# A nanobody against a Rathayibacter NTP pyrophosphohydrolase

The binder covers a mostly helical surface of the target, where charged side chains mingle with nonpolar ones. The target is an NTP pyrophosphohydrolase from Rathayibacter, possibly just one domain of it. All structures and binding effects here are computed, and none has been measured.

Target sequence: MTALDQRPGERTAPSEPGTVTISVRSLERMAVAVVHEELGVEVSAIRVRLSDDSGGLALAVSAPVLTEGASTAEGSLLDRLHRDRTAIASRMGALTGRTVSRVDIRVTGTRTPTRATRRVA

Starting nanobody: QVQLVESGGGLVQPGGSLRLSCAASGFTISDYLMGWYRQAPGKQRELVARFYIGVALKYADSVKGRFTISGDNAKNTVYLQMNSLKPEDTAVYYCNAISLPDGDNDDYADYWGQGTQVTVSS

Predicted structure:
């Protein structure tokens, strides 16, 4: 091991990097993408924070939710949100290889998919 | 300046295959939520496949098992391999890139290519 070789010039590392590491920021961005796909709302309105939960992955999601005629039954919206949390957890688990221990959704508003009132005159 | 250029469309018989390419410039595909959409005449544009950092996130139910999205970071290009094509796959296919939140910069950007025509006819 030759002294002083490490400082002059950059590293003369002999080999290519062979490791892929996914940062927490990349995982949060992946979670935003997953939430976008599951909730059907725009990416710009979604925020996700990841944290460690005793070795598992915990997601704190802030997003609006779609309410397709939700005036029919409050339970059907809550049932859908429960399914959405489960789907988000399952997909993040499959994508990350981590156990997802919880998904919390803070509903920041509602969206009604705009369907054209048609036609008109 | 961001640009998305689709290629690889064309006329193909039912049961055939095509591979679409979306070459991106002005950004790195690993930083964006990439996707393929399609629009048939008189229909609304629909998501076909979604892709982020080497991973297929979602496929439309109508294309599952037949289409595969993938990427090549060295070429900054996303692909859509379309197998077992059906007449109902006829559409203009668009590449899409959506910016994801990143620290201090929360600007939303939603970029689209000009599309490539896929025609499946007997």
């Amino acid at each position: 091991m030759t002294a002083l070789d490490q400082r002059p010039g950059e590293r003369t590392a002999p080999s290519e990097p062979g490791t892929v590491t996914i940062s927490v920021r990349s995982l949060e961005r992946m979670a935003v993408a997953v939430v976008h796909e599951e909730l059907g709302v725009e990416v710009s309105a979604i925020r996700v924070r990841l944290s460690d939960d005793s070795g598992g992955l915990a997601l704190a999601v802030s997003a609006p939710v779609l309410t397709e005629g939700a005036s029919t039954a409050e339970g059907s919206l809550l049932d859908r949100l429960h399914r959405d949390r489960t789907a988000i957890a399952s997909r993040m688990g499959a994508l990350t290889g981590r156990t997802v221990s919880r998904v919390d959704i803070r509903v920041t508003g509602t969206r009604t998919p705009t369907r054209a009132t048609r036609r008109v005159a | 300046q961001v640009q998305l250029v689709e290629s690889g469309g064309g006329l193909v018989q039912p049961g055939g295959s095509l591979r679409l390419s979306c070459a991106a410039s002005g950004f790195t595909i690993s930083d964006y939520l990439m996707g393929w959409y399609r629009q048939a005449p008189g229909k609304q544009r629909e998501l076909v496949a979604r892709f982020y950092i080497g991973v297929a996130l979602k496929y439309a139910d109508s294309v599952k098992g037949r289409f595969t999205i993938s990427g090549d970071n060295a070429k900054n290009t996303v692909y859509l391999q379309m197998n077992s094509l059906k007449p109902e796959d006829t559409a203009v296919y668009y590449c899409n890139a959506i910016s994801l939140p990143d620290g201090d910069n929360d600007d939303y950007a939603d970029y689209w290519g000009q599309g490539t025509q896929v025609t499946v006819s007997s």

Numbering runs sequentially along each chain, without an antibody scheme. Every replacement is made in the nanobody and compared with the baseline, the best design so far.

## The Val43 patch and the Glu37 contact

Q: Tyr108, in the nanobody's CDR3 loop, rests against the target's Val43 and Ser44. What does Tyr108Leu do in round 1?

A: Predicted binding is weaker, and the variant has no reliable placement on the target. Leucine is nonpolar but may cover this patch less well than a flat ring.

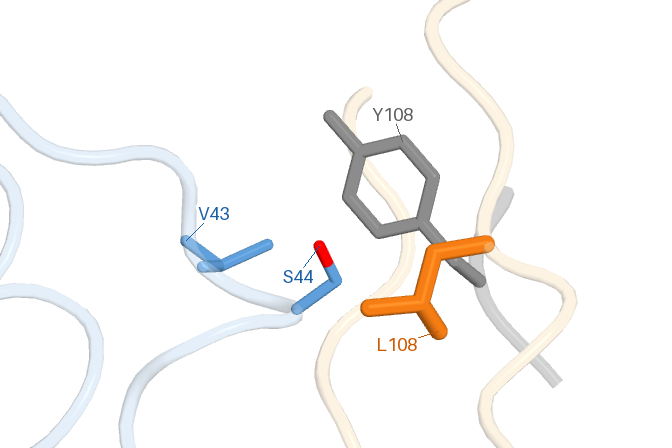
Tyr108Leu beside target Val43 and Ser44, with the old side chain gray, the new one orange and target residues blue. Dashes in these pictures mark polar contacts in a single prediction; a bond that most other predictions lack is treated as absent in the text.

Q: Round 2 tries Asp31Tyr + Tyr108His. Asp31, in CDR1, makes a backbone hydrogen bond to target Arg29, while Tyr108 touches Val43 and Ser44. How does the pair fare?

A: It is expected to reduce affinity, and the modelled complex is uncertain. Losing a negative charge near arginine could matter, as could the smaller ring at 108, but their effects cannot be separated.

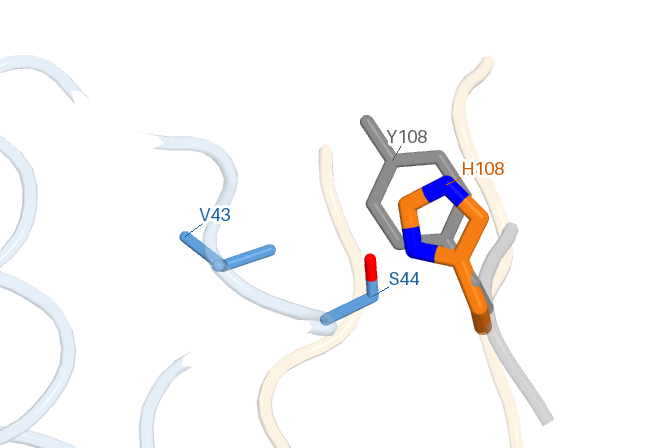
Tyr108His beside target Val43 and Ser44.

Q: Arg50, in CDR2, hydrogen-bonds to target His36 and forms a salt bridge with Glu37. What follows from Arg50Glu in round 3?

A: Predicted binding is about the same, so the baseline stays. Glu50 sits near the like charge of Glu37, and the binder shifts. Its Asp102 gains a salt bridge with target Arg29 and its Pro101 reaches Arg47, which may offset the repulsion and the loss of backbone hydrogen bonds to Arg29.

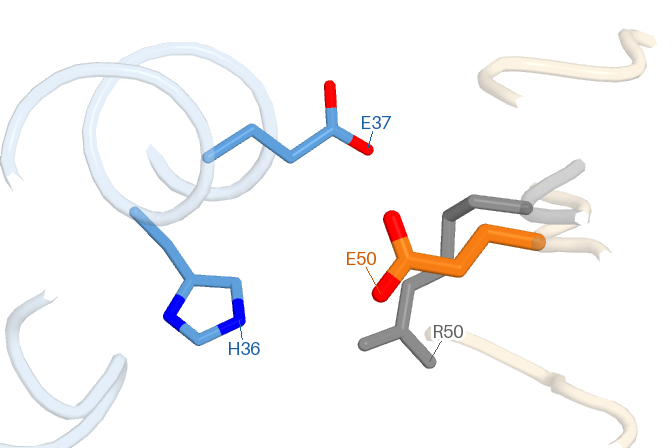
Arg50Glu beside target His36 and Glu37.

Q: In CDR3, Ile98 leans on target Val43 and Asp106 forms a salt bridge with Arg47. What comes of Ile98Glu + Asp106Tyr in round 4?

A: The pair is expected to enhance affinity, and both replacements enter the baseline. Glu98 only grazes Val43, while Tyr106 lies against target Ser44. The binder shifts, and its Pro101 trades a backbone hydrogen bond to Arg29 for contact with Arg47. The new packing may outweigh the lost salt bridge, though neither replacement can be credited alone.

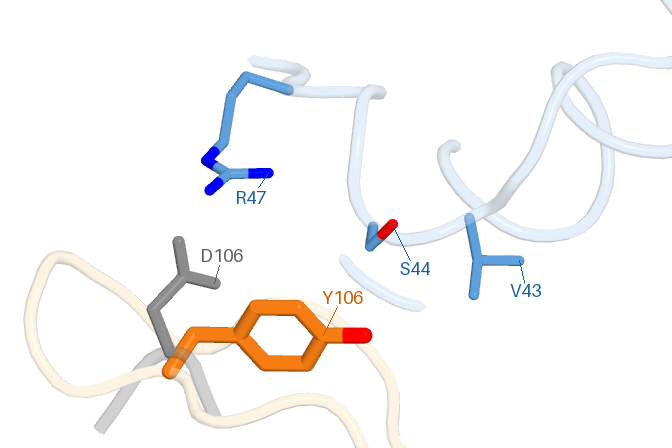
Asp106Tyr among target Val43, Ser44 and Arg47.

Q: Leu100, in CDR3, nestles against target Arg29 and Val43. What happens with Leu100Ser in round 5?

A: Predicted binding is much weaker, with no dependable pose. Small, polar serine probably leaves bare the nonpolar surface that leucine covers.

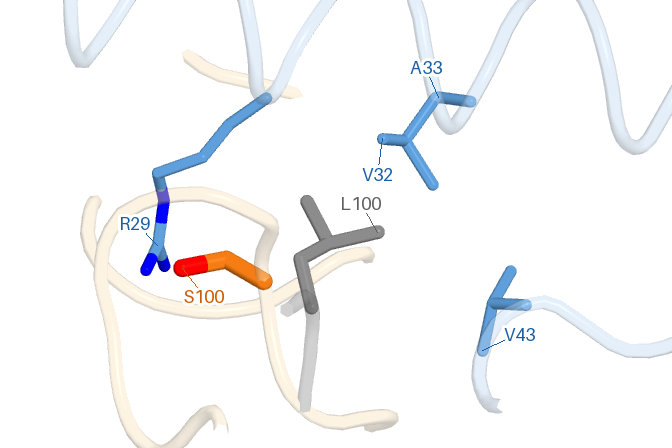
Leu100Ser, laid onto the baseline's pose, with target Arg29, Val32, Ala33 and Val43.

## CDR3 from Arg25 to Arg47

Q: Asp102 now forms salt bridges with target Arg25 and Arg29. What is the effect of Asp102Thr in round 6?

A: The variant is superior by the score and becomes the baseline. Thr102 fits against target Arg25, Glu28 and Arg29. The binder's Asp31 takes over the salt bridge with Arg29, and Leu100 reaches target Ala33, although Pro101 loses Val43 and Arg47. A neutral side chain plausibly suits a spot that holds an acid as well as arginines.

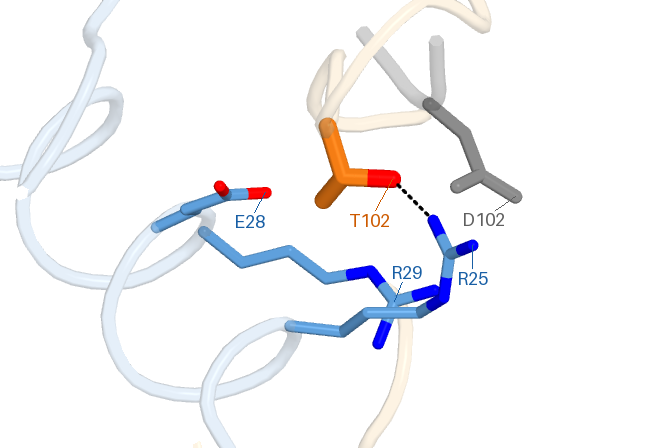
Asp102Thr among target Arg25, Glu28 and Arg29.

Q: Round 7 combines Thr102Ser + Tyr106Asp. Thr102 touches target Arg25, Glu28 and Arg29, and Tyr106 now lies on Arg47. How do they compare?

A: Together they give weaker predicted binding. Ser102 hydrogen-bonds to Glu28 and still touches Arg29 but loses Arg25, while Asp106 restores the salt bridge with Arg47. These polar contacts may not repay the packing of a methyl group and a ring, though either replacement could be responsible.

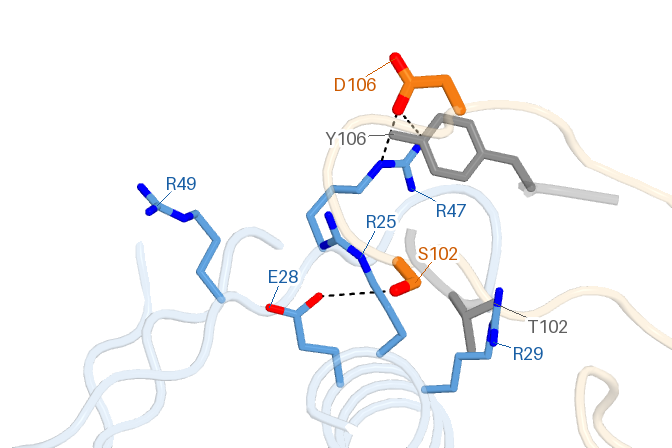
Thr102Ser + Tyr106Asp with target Arg25, Glu28, Arg29 and Arg47.

Q: Glu98 now touches target Val43, and Tyr106 touches Arg47. Where does Glu98Ile + Tyr106Pro lead in round 8?

A: The pair is expected to reduce affinity sharply, and no trustworthy complex emerges. The starting design accommodates Ile98, so suspicion falls on proline, which removes the aromatic ring and constrains the backbone. This round does not isolate it, however.

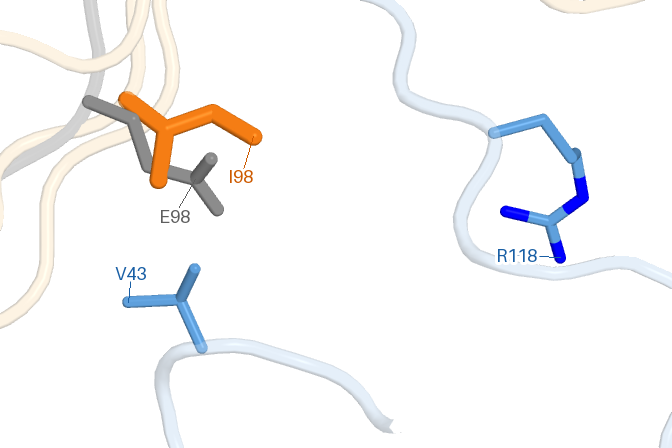
Glu98Ile near target Val43 and Arg118.

Q: Round 9 returns to Tyr108, still on target Val43 and Ser44. What about Tyr108Ile?

A: It is far inferior by the score, and its placement is uncertain. Like leucine, isoleucine lacks the flat face and hydroxyl that this patch seems to suit.

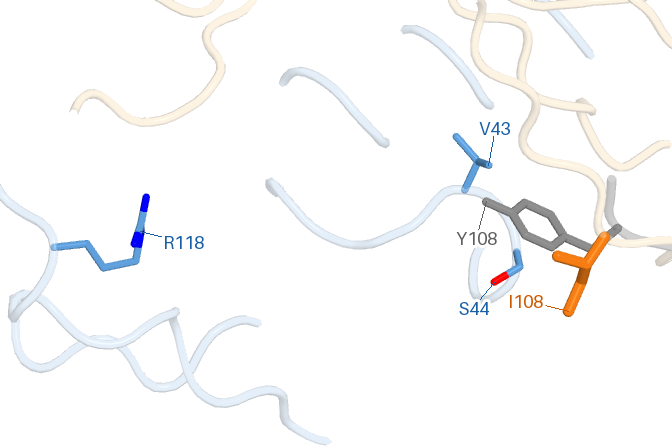
Tyr108Ile near target Val43, Ser44 and Arg118.

Q: Glu98 rests on target Val43. What does Glu98Asp change in round 10?

A: Predicted binding becomes much weaker, without a convincing pose. Aspartate keeps the charge but is one carbon shorter, perhaps offering valine less nonpolar surface. That contact alone hardly explains so large a drop.

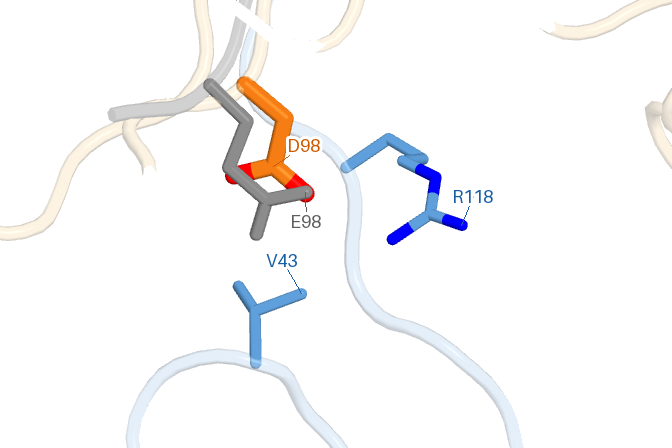
Glu98Asp near target Val43 and Arg118.

## His36 and Ser44

Q: In the current baseline, Arg50 lies against target His36. How does Arg50Tyr perform in round 11?

A: It is expected to reduce affinity. Tyr50 also touches His36, but the binder's Tyr108 loses target Val43, and Thr102 exchanges packing on Glu28 for a hydrogen bond. The ring may disturb the fit elsewhere, and it offers no positive charge to nearby Glu37.

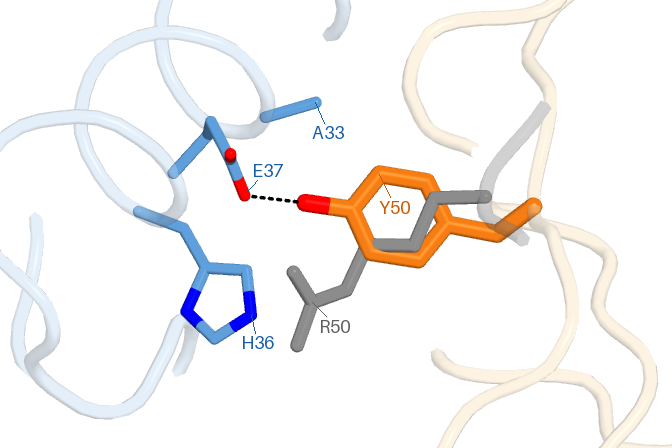
Arg50Tyr beside target Ala33, His36 and Glu37.

Q: Tyr108 spans target Val43 and Ser44. What is the result of Tyr108Trp in round 12?

A: The variant is inferior by the score. Trp108 keeps Ser44 but loses Val43, which the binder's Pro101 now touches. An aromatic ring is apparently not enough, and tyrosine's size and shape seem to matter.

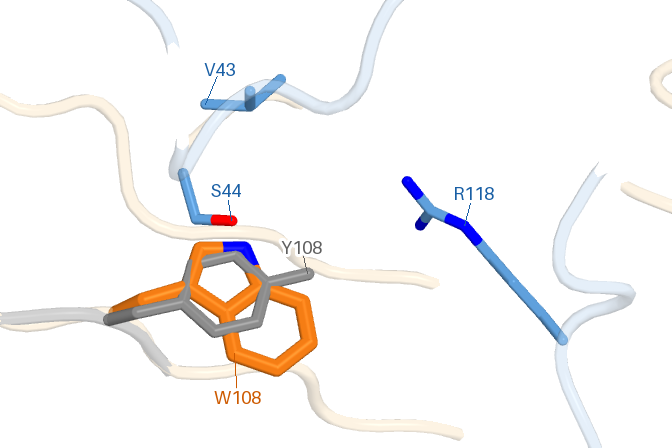
Tyr108Trp near target Val43, Ser44 and Arg118.

Q: Round 13 applies Arg50Glu to the present baseline, where Arg50 touches target His36. What happens here?

A: Predicted binding is far weaker, and the binder cannot be placed with confidence. Repulsion from target Glu37 is a likely contributor. In round 3 the same replacement is neutral, with Asp102 gaining a salt bridge. Thr102 cannot do that, which may be one reason the outcome depends on the surrounding design.

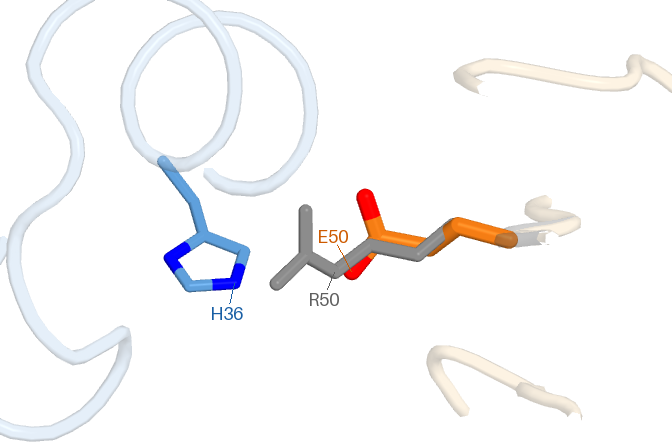
Arg50Glu, laid onto the baseline's pose, beside target His36.

## The helix face around Glu28 and Arg29

Q: Gly103, in CDR3, makes a backbone hydrogen bond to target Glu28. What does Gly103Ser bring in round 14?

A: Predicted binding is stronger, and Ser103 joins the baseline. It keeps the backbone bond and adds side-chain hydrogen bonds to Arg25 and Glu28, as suits a hydroxyl that can both accept and donate. The binder's Asp104 also gains a salt bridge with Arg25, and Pro101 touches Val43. Serine probably helps hold the loop against the helix.

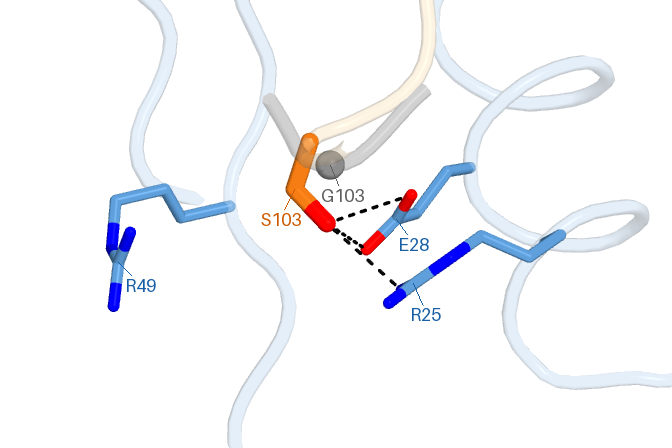
Gly103Ser near target Arg25, Glu28 and Arg49.

Q: Tyr52, in CDR2, covers target Arg29 and Met30. What does Tyr52Phe do in round 15?

A: Expected affinity is essentially unchanged, and Tyr52 stays. Phe52 touches the same residues, suggesting that the ring does the work and the hydroxyl adds little.

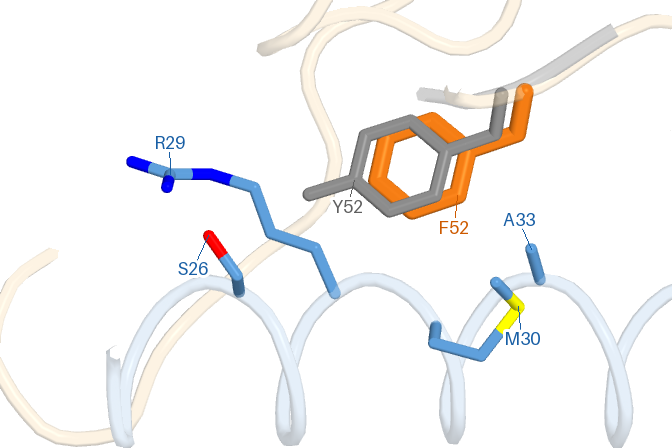
Tyr52Phe beside target Ser26, Arg29, Met30 and Ala33.

Q: Leu100 now sits among target Arg29, Val32, Ala33 and Val43. How does Leu100Asn fare in round 16?

A: It is expected to reduce affinity greatly, and no credible pose results. Asparagine is close to leucine in size, so this outcome and that of serine suggest the site needs nonpolar character as well as bulk.

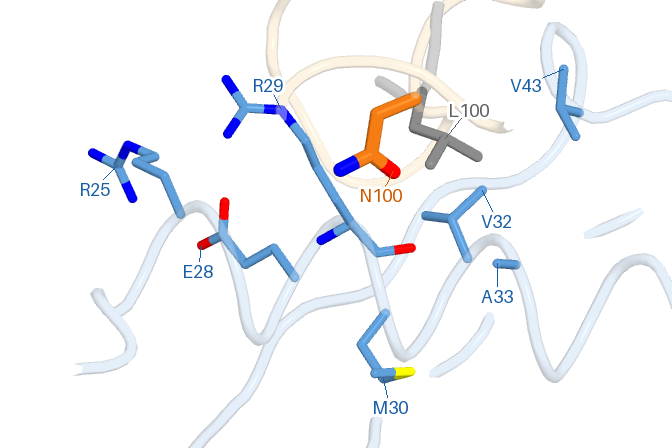
Leu100Asn, laid onto the baseline's pose, with target residues including Arg29, Val32, Ala33 and Val43.

## The whole interface

The best design overall comes from round 14 and carries Ile98Glu + Asp102Thr + Gly103Ser + Asp106Tyr. It is far superior to the starting nanobody by the score, and its interface is predicted with confidence.

Final nanobody: QVQLVESGGGLVQPGGSLRLSCAASGFTISDYLMGWYRQAPGKQRELVARFYIGVALKYADSVKGRFTISGDNAKNTVYLQMNSLKPEDTAVYYCNAESLPTSDNYDYADYWGQGTQVTVSS

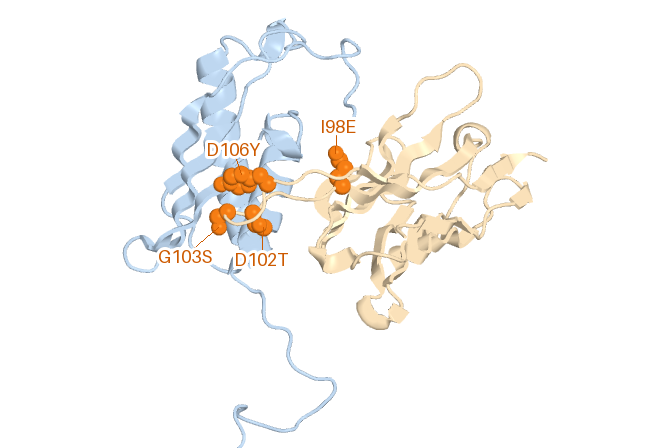
The final complex, with the target pale blue, the binder pale orange and side chains that differ from the start as orange spheres.

The predictions favor a nonpolar anchor, Leu100, against the target's Arg29, Val32, Ala33 and Val43. Beside it, they favor Tyr108 across Val43 and Ser44, and glutamate over aspartate at binder position 98. Tyr106 on target Arg47 belongs to the preferred design, though it is only ever changed alongside another residue.

At the target's Arg25 and Glu28, they favor small, neutral hydroxyl side chains, Thr102 and Ser103, while the binder's Asp104 and Asp31 pair with Arg25 and Arg29. In CDR2, they favor Arg50, which in the final model bonds to target His36 and Glu37, and accept either tyrosine or phenylalanine at 52 over Arg29 and Met30.

They argue against polar residues at 100, aliphatic or larger aromatic residues at 108, and tyrosine or, in the improved design, glutamate at 50. They also caution against choosing a replacement for its salt bridge alone, since two of the gains come with giving one up at a replaced position.